The starting design is a nanobody that sits against its target, a PTS EIIB type-4 domain-containing protein from the Terrabacteria group, using all three CDRs and part of its framework.

Target sequence: MSVKNLVFTRIDDRLIHGQVMTAWIHQFPECAHIMVVDDQVSRDPFMTKMFQLLLPEGTSIETLSVEDAAPKLKEGLPKQTILLVKFPLTIQRLVDAGVDIDFVNIGGMGMSAGRQRFYKNISASPAEREILKELVSKGIKVEIRIVPANNAVSVEGLLRK

Starting design: EVQLVESGGGLVQPGGSLTLSCAASGSTFGINDMAWYRQAPGKKRELVAEIEDDGSANYMDSVKGRFTISRDNAKNSVYLQMNSLRAEDTAVYYCAAFQRLSSGSSSYHWGQGTLVTVSS

Computed backbone of the complex, before any changes:
């Protein structure tokens, strides 16, 4: 059973940035809330304040650790929410805690030390590729789609190559 | 440790053009995305355009077709060509950069801003 009112789950190590602000938030006109799940960001009130200043009027944001986010997601959300995380590992940790995520968008996993090109400008380390394989094996739909105008690319299909 | 310096702002008539420039200096390793934001008096700061290190760009709807973002990765610089300027484009324009660090941490950096005034 999927998470109530979770309308979109996105991996993007930039979190709140132009693609969210210019494109994705407008795909969900009834969505008034953003949940960022990241253990480091949740301890940084400056980052939370910065994100609040960038979001449209009427859109709220919270930043939570995995430990605090998991029970809220399992209980169900009171209003339509976009979930943003930096890493595939964060999704795996939520799923391991019993959160019923059935869909994940990959929007930003840029090149960095230890990562290798996976598809166009999406890069993943060997460990991150194994996490993506596990998510797919659990029946989670994982797609690369940078902006809504792009065609979605199945991660399951890429992993079979 | 990353310093962003904007230039190119000024007074211009409606329908005119300006080019904004921003150069990153200091510990610039790992800078991926660069962007332009703007803030008009009494309004929230809003994204104008962003560009990834491979040249992929995004624009806010109101500037599509009029503004072009570009970058020179060798110079760690980003540019905003603004054409067909309108009074509503009047704002302080801020350069921003996202830096991805190998330890799994990341940083956003902001410039001090450059004023663009579009007035007849």
């Amino acid at each position: 059973m999927s998470v109530k009112n979770l309308v979109f789950t996105r991996i993007d190590d930039r979190l709140i940035h132009g693609q969210v602000m210019t494109a994705w938030i407008h795909q969900f006109p009834e969505c008034a809330h953003i949940m960022v799940v990241d253990d480091q960001v949740s301890r940084d009130p400056f980052m939370t304040k910065m994100f609040q200043l960038l979001l449209p009027e009427g859109t709220s944001i919270e930043t939570l650790s995995v430990e605090d986010a998991a029970p809220k997601l399992k209980e169900g959300l009171p209003k339509q929410t976009i979930l943003l995380v930096k890493f595939p590992l964060t999704i795996q940790r939520l799923v391991d805690a019993g959160v019923d995520i059935d869909f994940v968008n990959i929007g930003g996993m840029g090149m960095s030390a230890g990562r290798q090109r996976f598809y166009k400008n999406i890069s993943a380390s060997p460990a991150e590729r194994e996490i993506l394989k596990e998510l797919v094996s659990k029946g989670i739909k994982v797609e690369i789609r940078i902006v809504p105008a792009n065609n979605a690319v199945s991660v399951e299909g890429l992993l079979r190559k | 440790e990353v310093q962003l310096v904007e230039s190119g702002g000024g007074l211009v008539q409606p329908g005119g053009s300006l080019t904004l420039s921003c150069a990153a200096s200091g510990s610039t390793f790992g800078i991926n995305d660069m962007a332009w934001y703007r803030q008009a008096p009494g309004k929230k700061r809003e994204l104008v355009a962003e560009i990834e290190d491979d040249g992929s760009a995004n624009y806010m709807d109101s500037v599509k077709g009029r503004f072009t973002i570009s970058r020179d990765n060798a110079k760690n610089s980003v540019y905003l060509q603004m054409n067909s300027l309108r009074a509503e484009d009047t704002a302080v324009y801020y350069c921003a950069a996202f830096q991805r660090l190998s330890s799994g941490s990341s940083s956003y950096h902001w410039g001090q801003g450059t004023l663009v005034t579009v007035s007849s």

All structures and outcomes here are computed predictions, untested by experiment. Numbering is sequential along each chain and follows no antibody scheme.

Binder D33 and E52 form salt bridges with target R14, while binder E50 hydrogen-bonds to target H17 and G18. From CDR3, F98 rests on target R14, R100 pairs with target D13, and S106 hydrogen-bonds to target K86. Framework residues Y37 and W110 lie against the target's helical L54 and M50.

Round 1 makes the replacement R100→K. Besides pairing with target D13, the arginine lies against target G110 and S112, near the like charges of R14 and R115. With lysine, predicted affinity falls, and the parent sequence (the best so far) stays. The variant cannot be placed reliably. Since lysine keeps the charge, the site probably depends on arginine's reach or its flat guanidinium group.

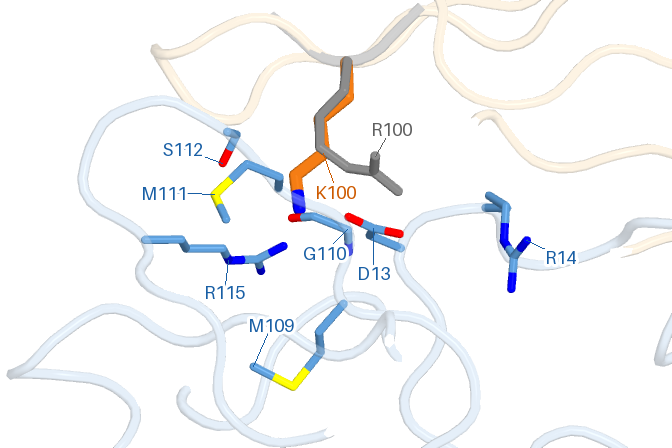
R100→K overlaid on the parent's pose near target D13, R14, G110 and S112, with the old side chain gray, the new one orange and target residues blue. Dashes in these pictures mark polar contacts in a single prediction; the text follows the consensus of the predictions, so the two can differ.

Round 2 combines N58→Y, R100→T and Y108→Q. R100 holds the bridge to target D13, whereas N58 in CDR2 only brushes target Q19, T22 and V147, and Y108 in CDR3 grazes target R14, I16, H17 and M47. The set makes for a worse predicted binder and is dropped. No dependable pose emerges. Threonine cannot form the salt bridge, though its share of the loss is unknown.

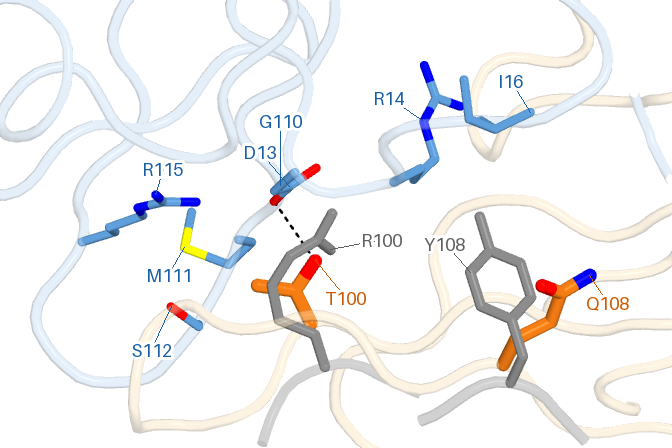
R100→T and Y108→Q beside target D13, R14, I16 and S112.

Round 3 tries S106→Q, at the serine bonded to target K86. This does essentially nothing to predicted binding, so serine stays. Glutamine hydrogen-bonds to target D13 and K86 and leans on F87. The site seems to accept a longer polar side chain, whose added contacts may just repay the cost of ordering it.

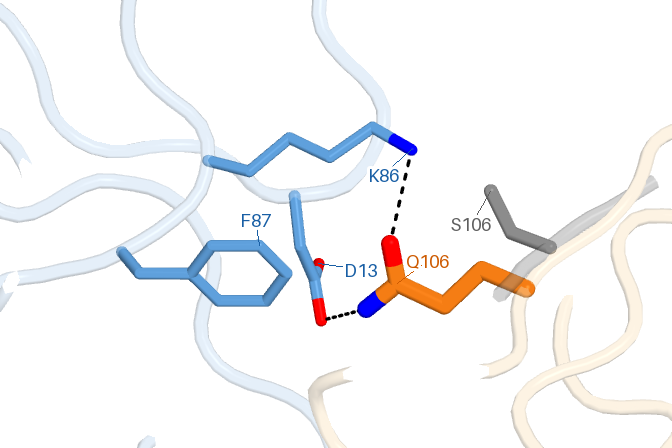
S106→Q beside target D13, K86 and F87.

Round 4 applies Y108→W to the tyrosine lying loosely by target R14 and H17. Introducing tryptophan greatly increases predicted affinity, and the variant becomes the parent sequence. W108 presses against both residues and hydrogen-bonds to the R14 backbone. The larger ring probably fills space that tyrosine leaves open, outweighing the loss of binder E52's salt bridge to target R14.

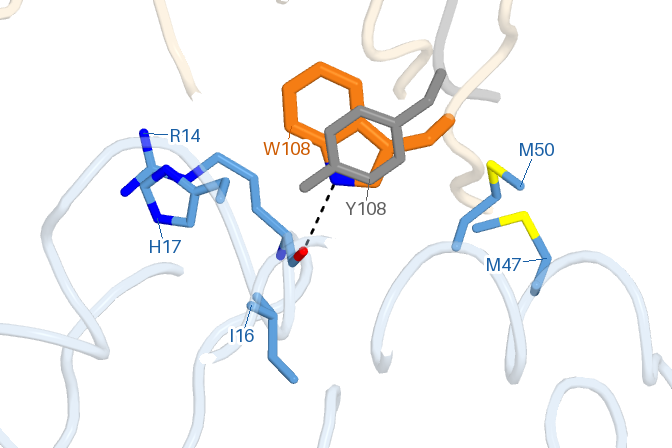
Y108→W among target R14, I16, H17, M47 and M50.

Round 5 alters CDR3 with F98→T, S103→R and G104→S. F98 rests on target D13 and R14, S103 has a backbone hydrogen bond to target S112 and contacts R115, and G104 skims target F87. Predicted affinity falls far below the parent's, and the variant is discarded. Its pose is uncertain. Both the missing ring and a new positive charge near target R115 could contribute.

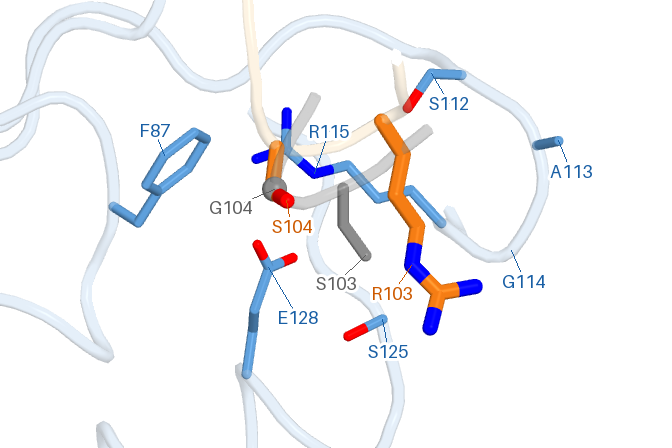
S103→R and G104→S near target F87, S112, R115 and E128.

Round 6 makes F98→N alone, removing the ring that covers target D13 and R14. With asparagine, modelled affinity drops sharply, so phenylalanine stays. No convincing placement is found. A small polar amide probably cannot supply the broad surface that these target residues lie against.

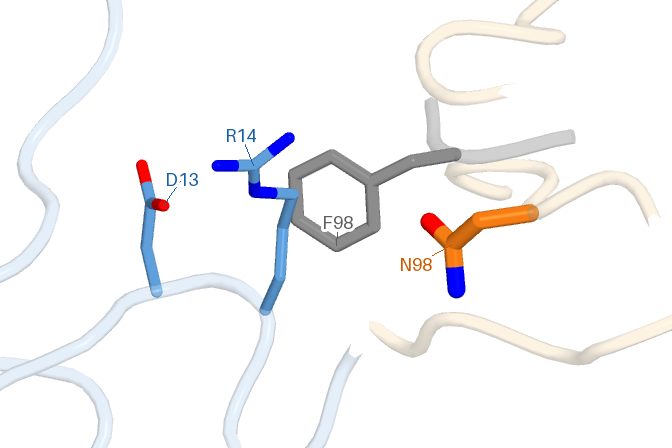
F98→N beside target D13 and R14.

Round 7 brings D33→N, S103→G and G104→A. D33, in CDR1, pairs with target R14, S103 meets target S112 and R115, and G104 lies near target F87. The result is a weaker binder in prediction and is not kept. N33 makes only glancing contact with target R14, as do G103 with target F87 and A104 with target Q40 and F87. The likely cost is giving up a salt bridge and S103's contacts for nothing firm.

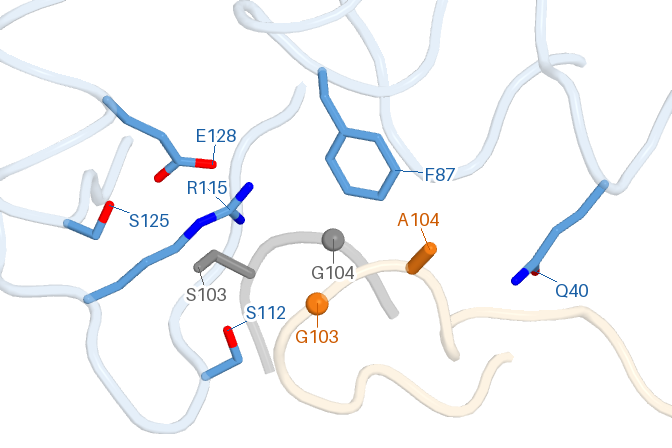
S103→G and G104→A near target Q40, F87, S112 and R115.

Round 8 combines E50→Q, R100→S and S106→H. In the current parent, E50 of CDR2 just reaches target H17 and G18, R100 bridges to target D13, and S106 hydrogen-bonds to that residue's backbone and, through its own backbone, to target K86. The combination greatly reduces predicted binding and is set aside. There is no trustworthy pose to read. Losing arginine fits round 1, but the other replacements may matter too.

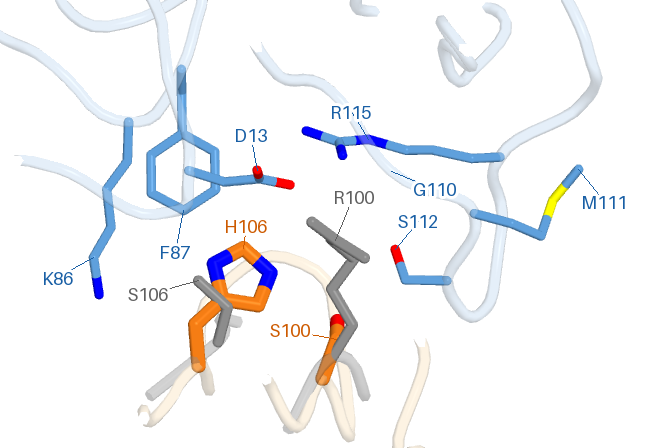
R100→S and S106→H near target D13, K86, F87 and S112.

Round 9 combines N32→D, G104→L and S106→T. N32 in CDR1 scarcely meets target M111, G104 skims target F87, and S106 bonds to target D13 and K86. Introducing the three greatly increases predicted affinity, and all join W108 in the parent sequence. D32 adds a salt bridge to target R14, and L104 settles against target F87. T106 keeps serine's hydrogen bonds while fitting closely against target D13, and W108 now also reaches target F51. Charge pairing and added nonpolar contact plausibly both help, but no single replacement can be credited.

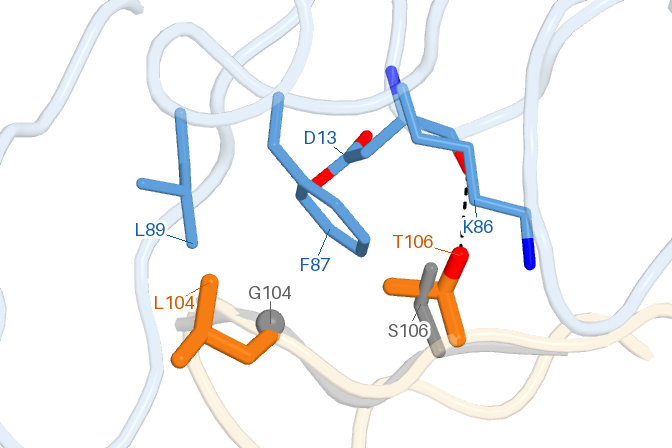
S106→T and G104→L beside target D13, K86, F87 and L89.

Round 10 makes F98→N, R100→E and L104→I. F98 covers target D13 and R14, R100 pairs with D13, and L104 rests on target F87. Expected affinity falls steeply, and the parent stands. The binder finds no settled position. F98→N is already costly alone, and glutamate would probably be repelled by target D13. The isoleucine cannot be judged separately.

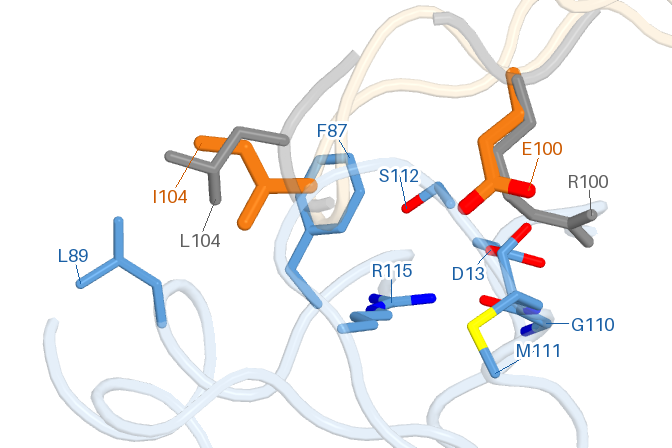
R100→E and L104→I overlaid on the parent's pose near target D13, F87 and S112.

Round 11 applies W108→Y to the ring lying against target R14, H17 and F51. With tyrosine back, predicted affinity is far lower, so tryptophan stays. Y108 retains its contact with target R14, including the backbone hydrogen bond, but trades target H17 and F51 for M47. Binder T106 gains a hydrogen bond to target K86. Because the R14 bond survives, tryptophan's advantage probably lies in its wider packing.

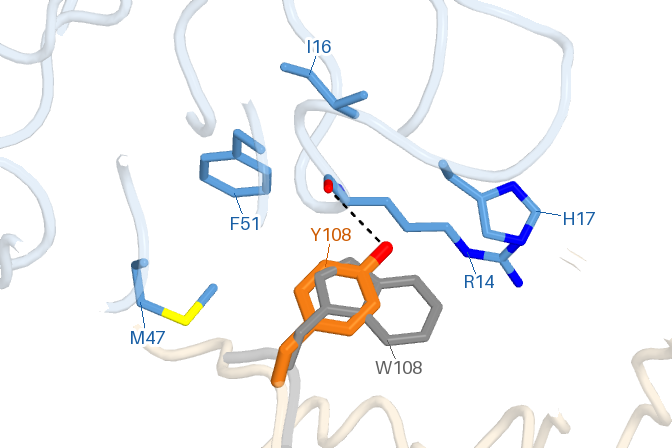
W108→Y among target R14, I16, H17, M47 and F51.

Round 12 tries S103→D, where serine leans on target R115 and makes backbone hydrogen bonds to it and to target S112. This makes for an essentially unchanged predicted binder, and serine is retained. Aspartate contacts target R115 and E128 and hydrogen-bonds to S125, while binder T106 takes over from L104 against target F87. Attraction to target R115 may be offset by repulsion from E128.

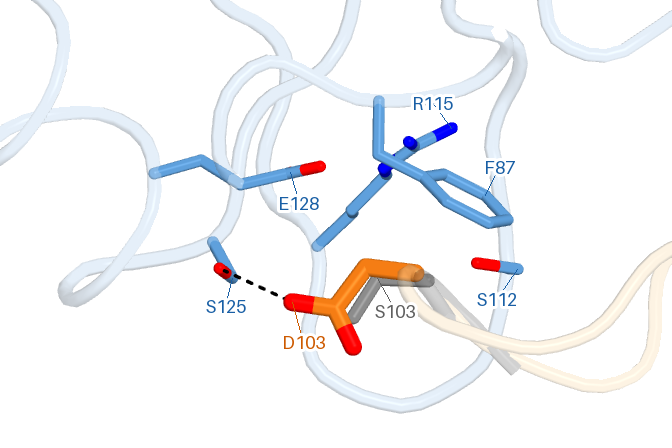
S103→D near target F87, S112, R115, S125 and E128.

Round 13 makes T106→I. Threonine sits against target D13, hydrogen-bonds to its backbone, and has a backbone bond to target K86. The replacement greatly reduces modelled binding and is not adopted. Isoleucine keeps the K86 bond and touches target D13 and F87, but the D13 hydrogen bond disappears, and binder W108 leaves target F51. New contacts from binder R45 to target M50 and binder S103 to target A113 do not compensate. As serine, glutamine and threonine all bond to target D13, losing the polar group is the likely cause.

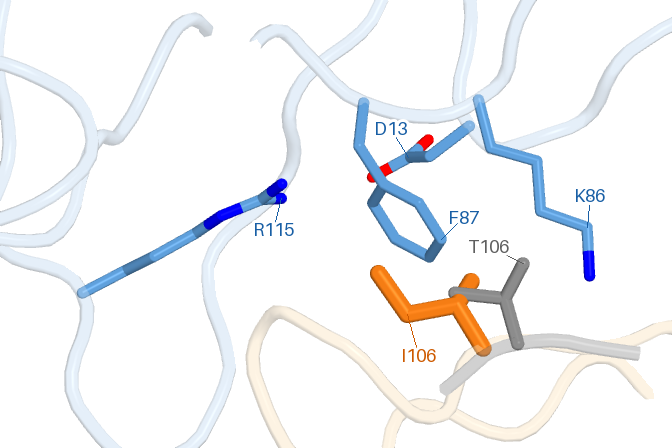
T106→I beside target D13, K86, F87 and R115.

Round 14 applies R100→Q to the arginine between target D13, G110 and S112. Introducing glutamine sharply decreases predicted affinity, so arginine stays. The complex cannot be modelled with confidence. Any relief from the like charges of target R14 and R115 appears to be worth much less than arginine's salt bridge and fit.

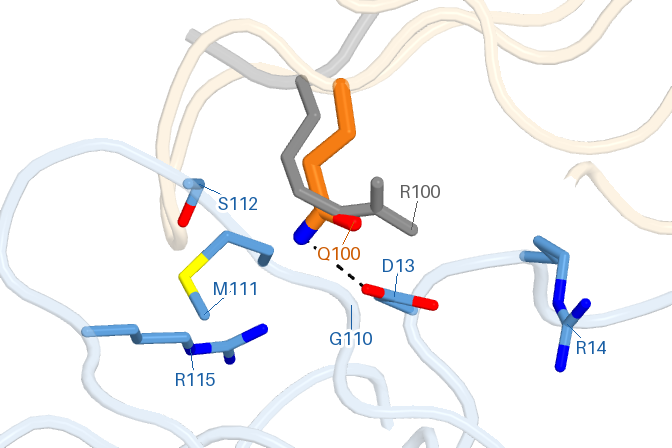
R100→Q near target D13, R14, G110, S112 and R115.

Round 15 combines F98→N, S102→R and S103→P. F98 covers target D13 and R14, S102 brushes target S112, and the S103 backbone bonds to target S112 and R115. Computed affinity lies far below the parent's, and none of the three is kept. No clear pose results. F98→N could suffice to explain this, though proline may also distort the loop.

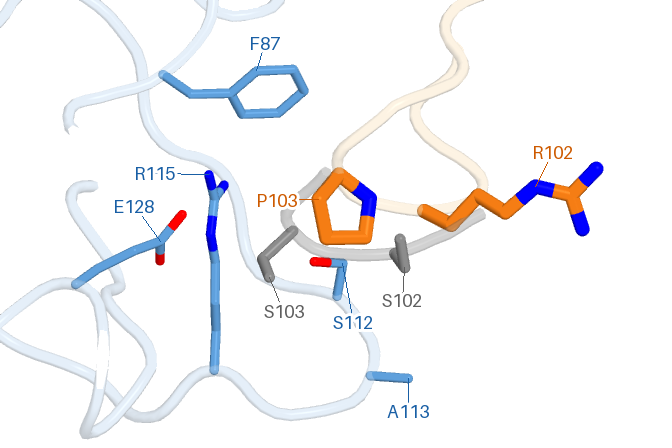
S103→P and S102→R near target F87, S112, A113 and R115.

Round 16 makes D53→S, A57→T and W108→D. The first two, in CDR2, have no lasting target contact, while W108 lies against target R14, H17 and F51. With these replacements, predicted affinity falls, and the parent stands. Binder S53 and T57 remain unengaged, and D108 rests only on target M47, so the missing ring is the likeliest cause. Binder D33 gains packing against target R14 and binder E50 a salt bridge to it, which may soften the loss, but the contacts do not clearly explain why it is milder than in round 11.

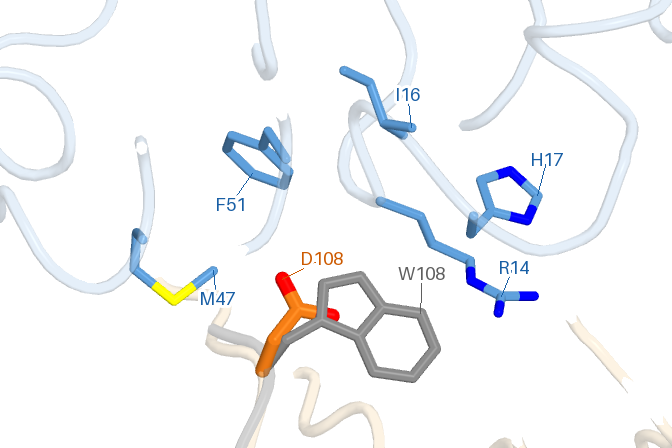
W108→D among target R14, I16, H17, M47 and F51.

The best design overall is that of round 9, carrying N32→D, G104→L, S106→T and Y108→W. It is predicted to bind far better than the start, with a confidently modelled interface.

Final design: EVQLVESGGGLVQPGGSLTLSCAASGSTFGIDDMAWYRQAPGKKRELVAEIEDDGSANYMDSVKGRFTISRDNAKNSVYLQMNSLRAEDTAVYYCAAFQRLSSLSTSWHWGQGTLVTVSS

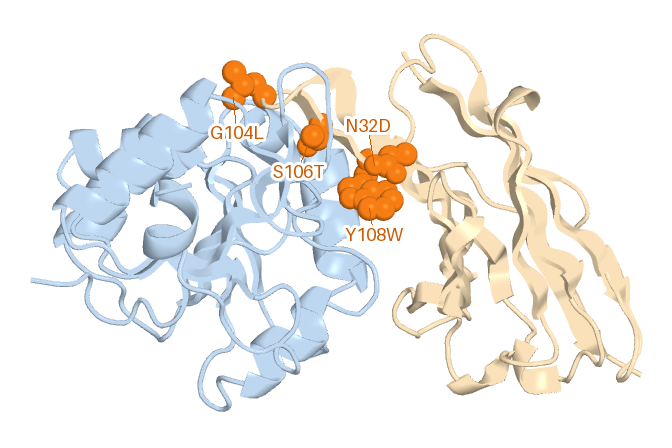
The whole final complex, with the target pale blue, the binder pale orange and the side chains that differ from the start as orange spheres.

The predictions favor a binder built around target D13 and R14. The firmest evidence, from single replacements, supports phenylalanine at binder position 98, arginine at 100 to pair with target D13, and tryptophan at 108 to span target R14, H17 and F51. Position 106 does best with a side chain that can hydrogen-bond to target D13. Threonine there, aspartate at 32 joining D33 against target R14, and leucine at 104 on target F87 are favored as a group. Binder position 103 accepts serine or aspartate, and framework Y37, R45, L47 and W110 add contacts with target G18, M50, L53 and L54 whose worth is untested. The predictions argue against small polar residues at 98, a smaller side chain at 108, a purely nonpolar one at 106, and giving up arginine at 100, even for lysine.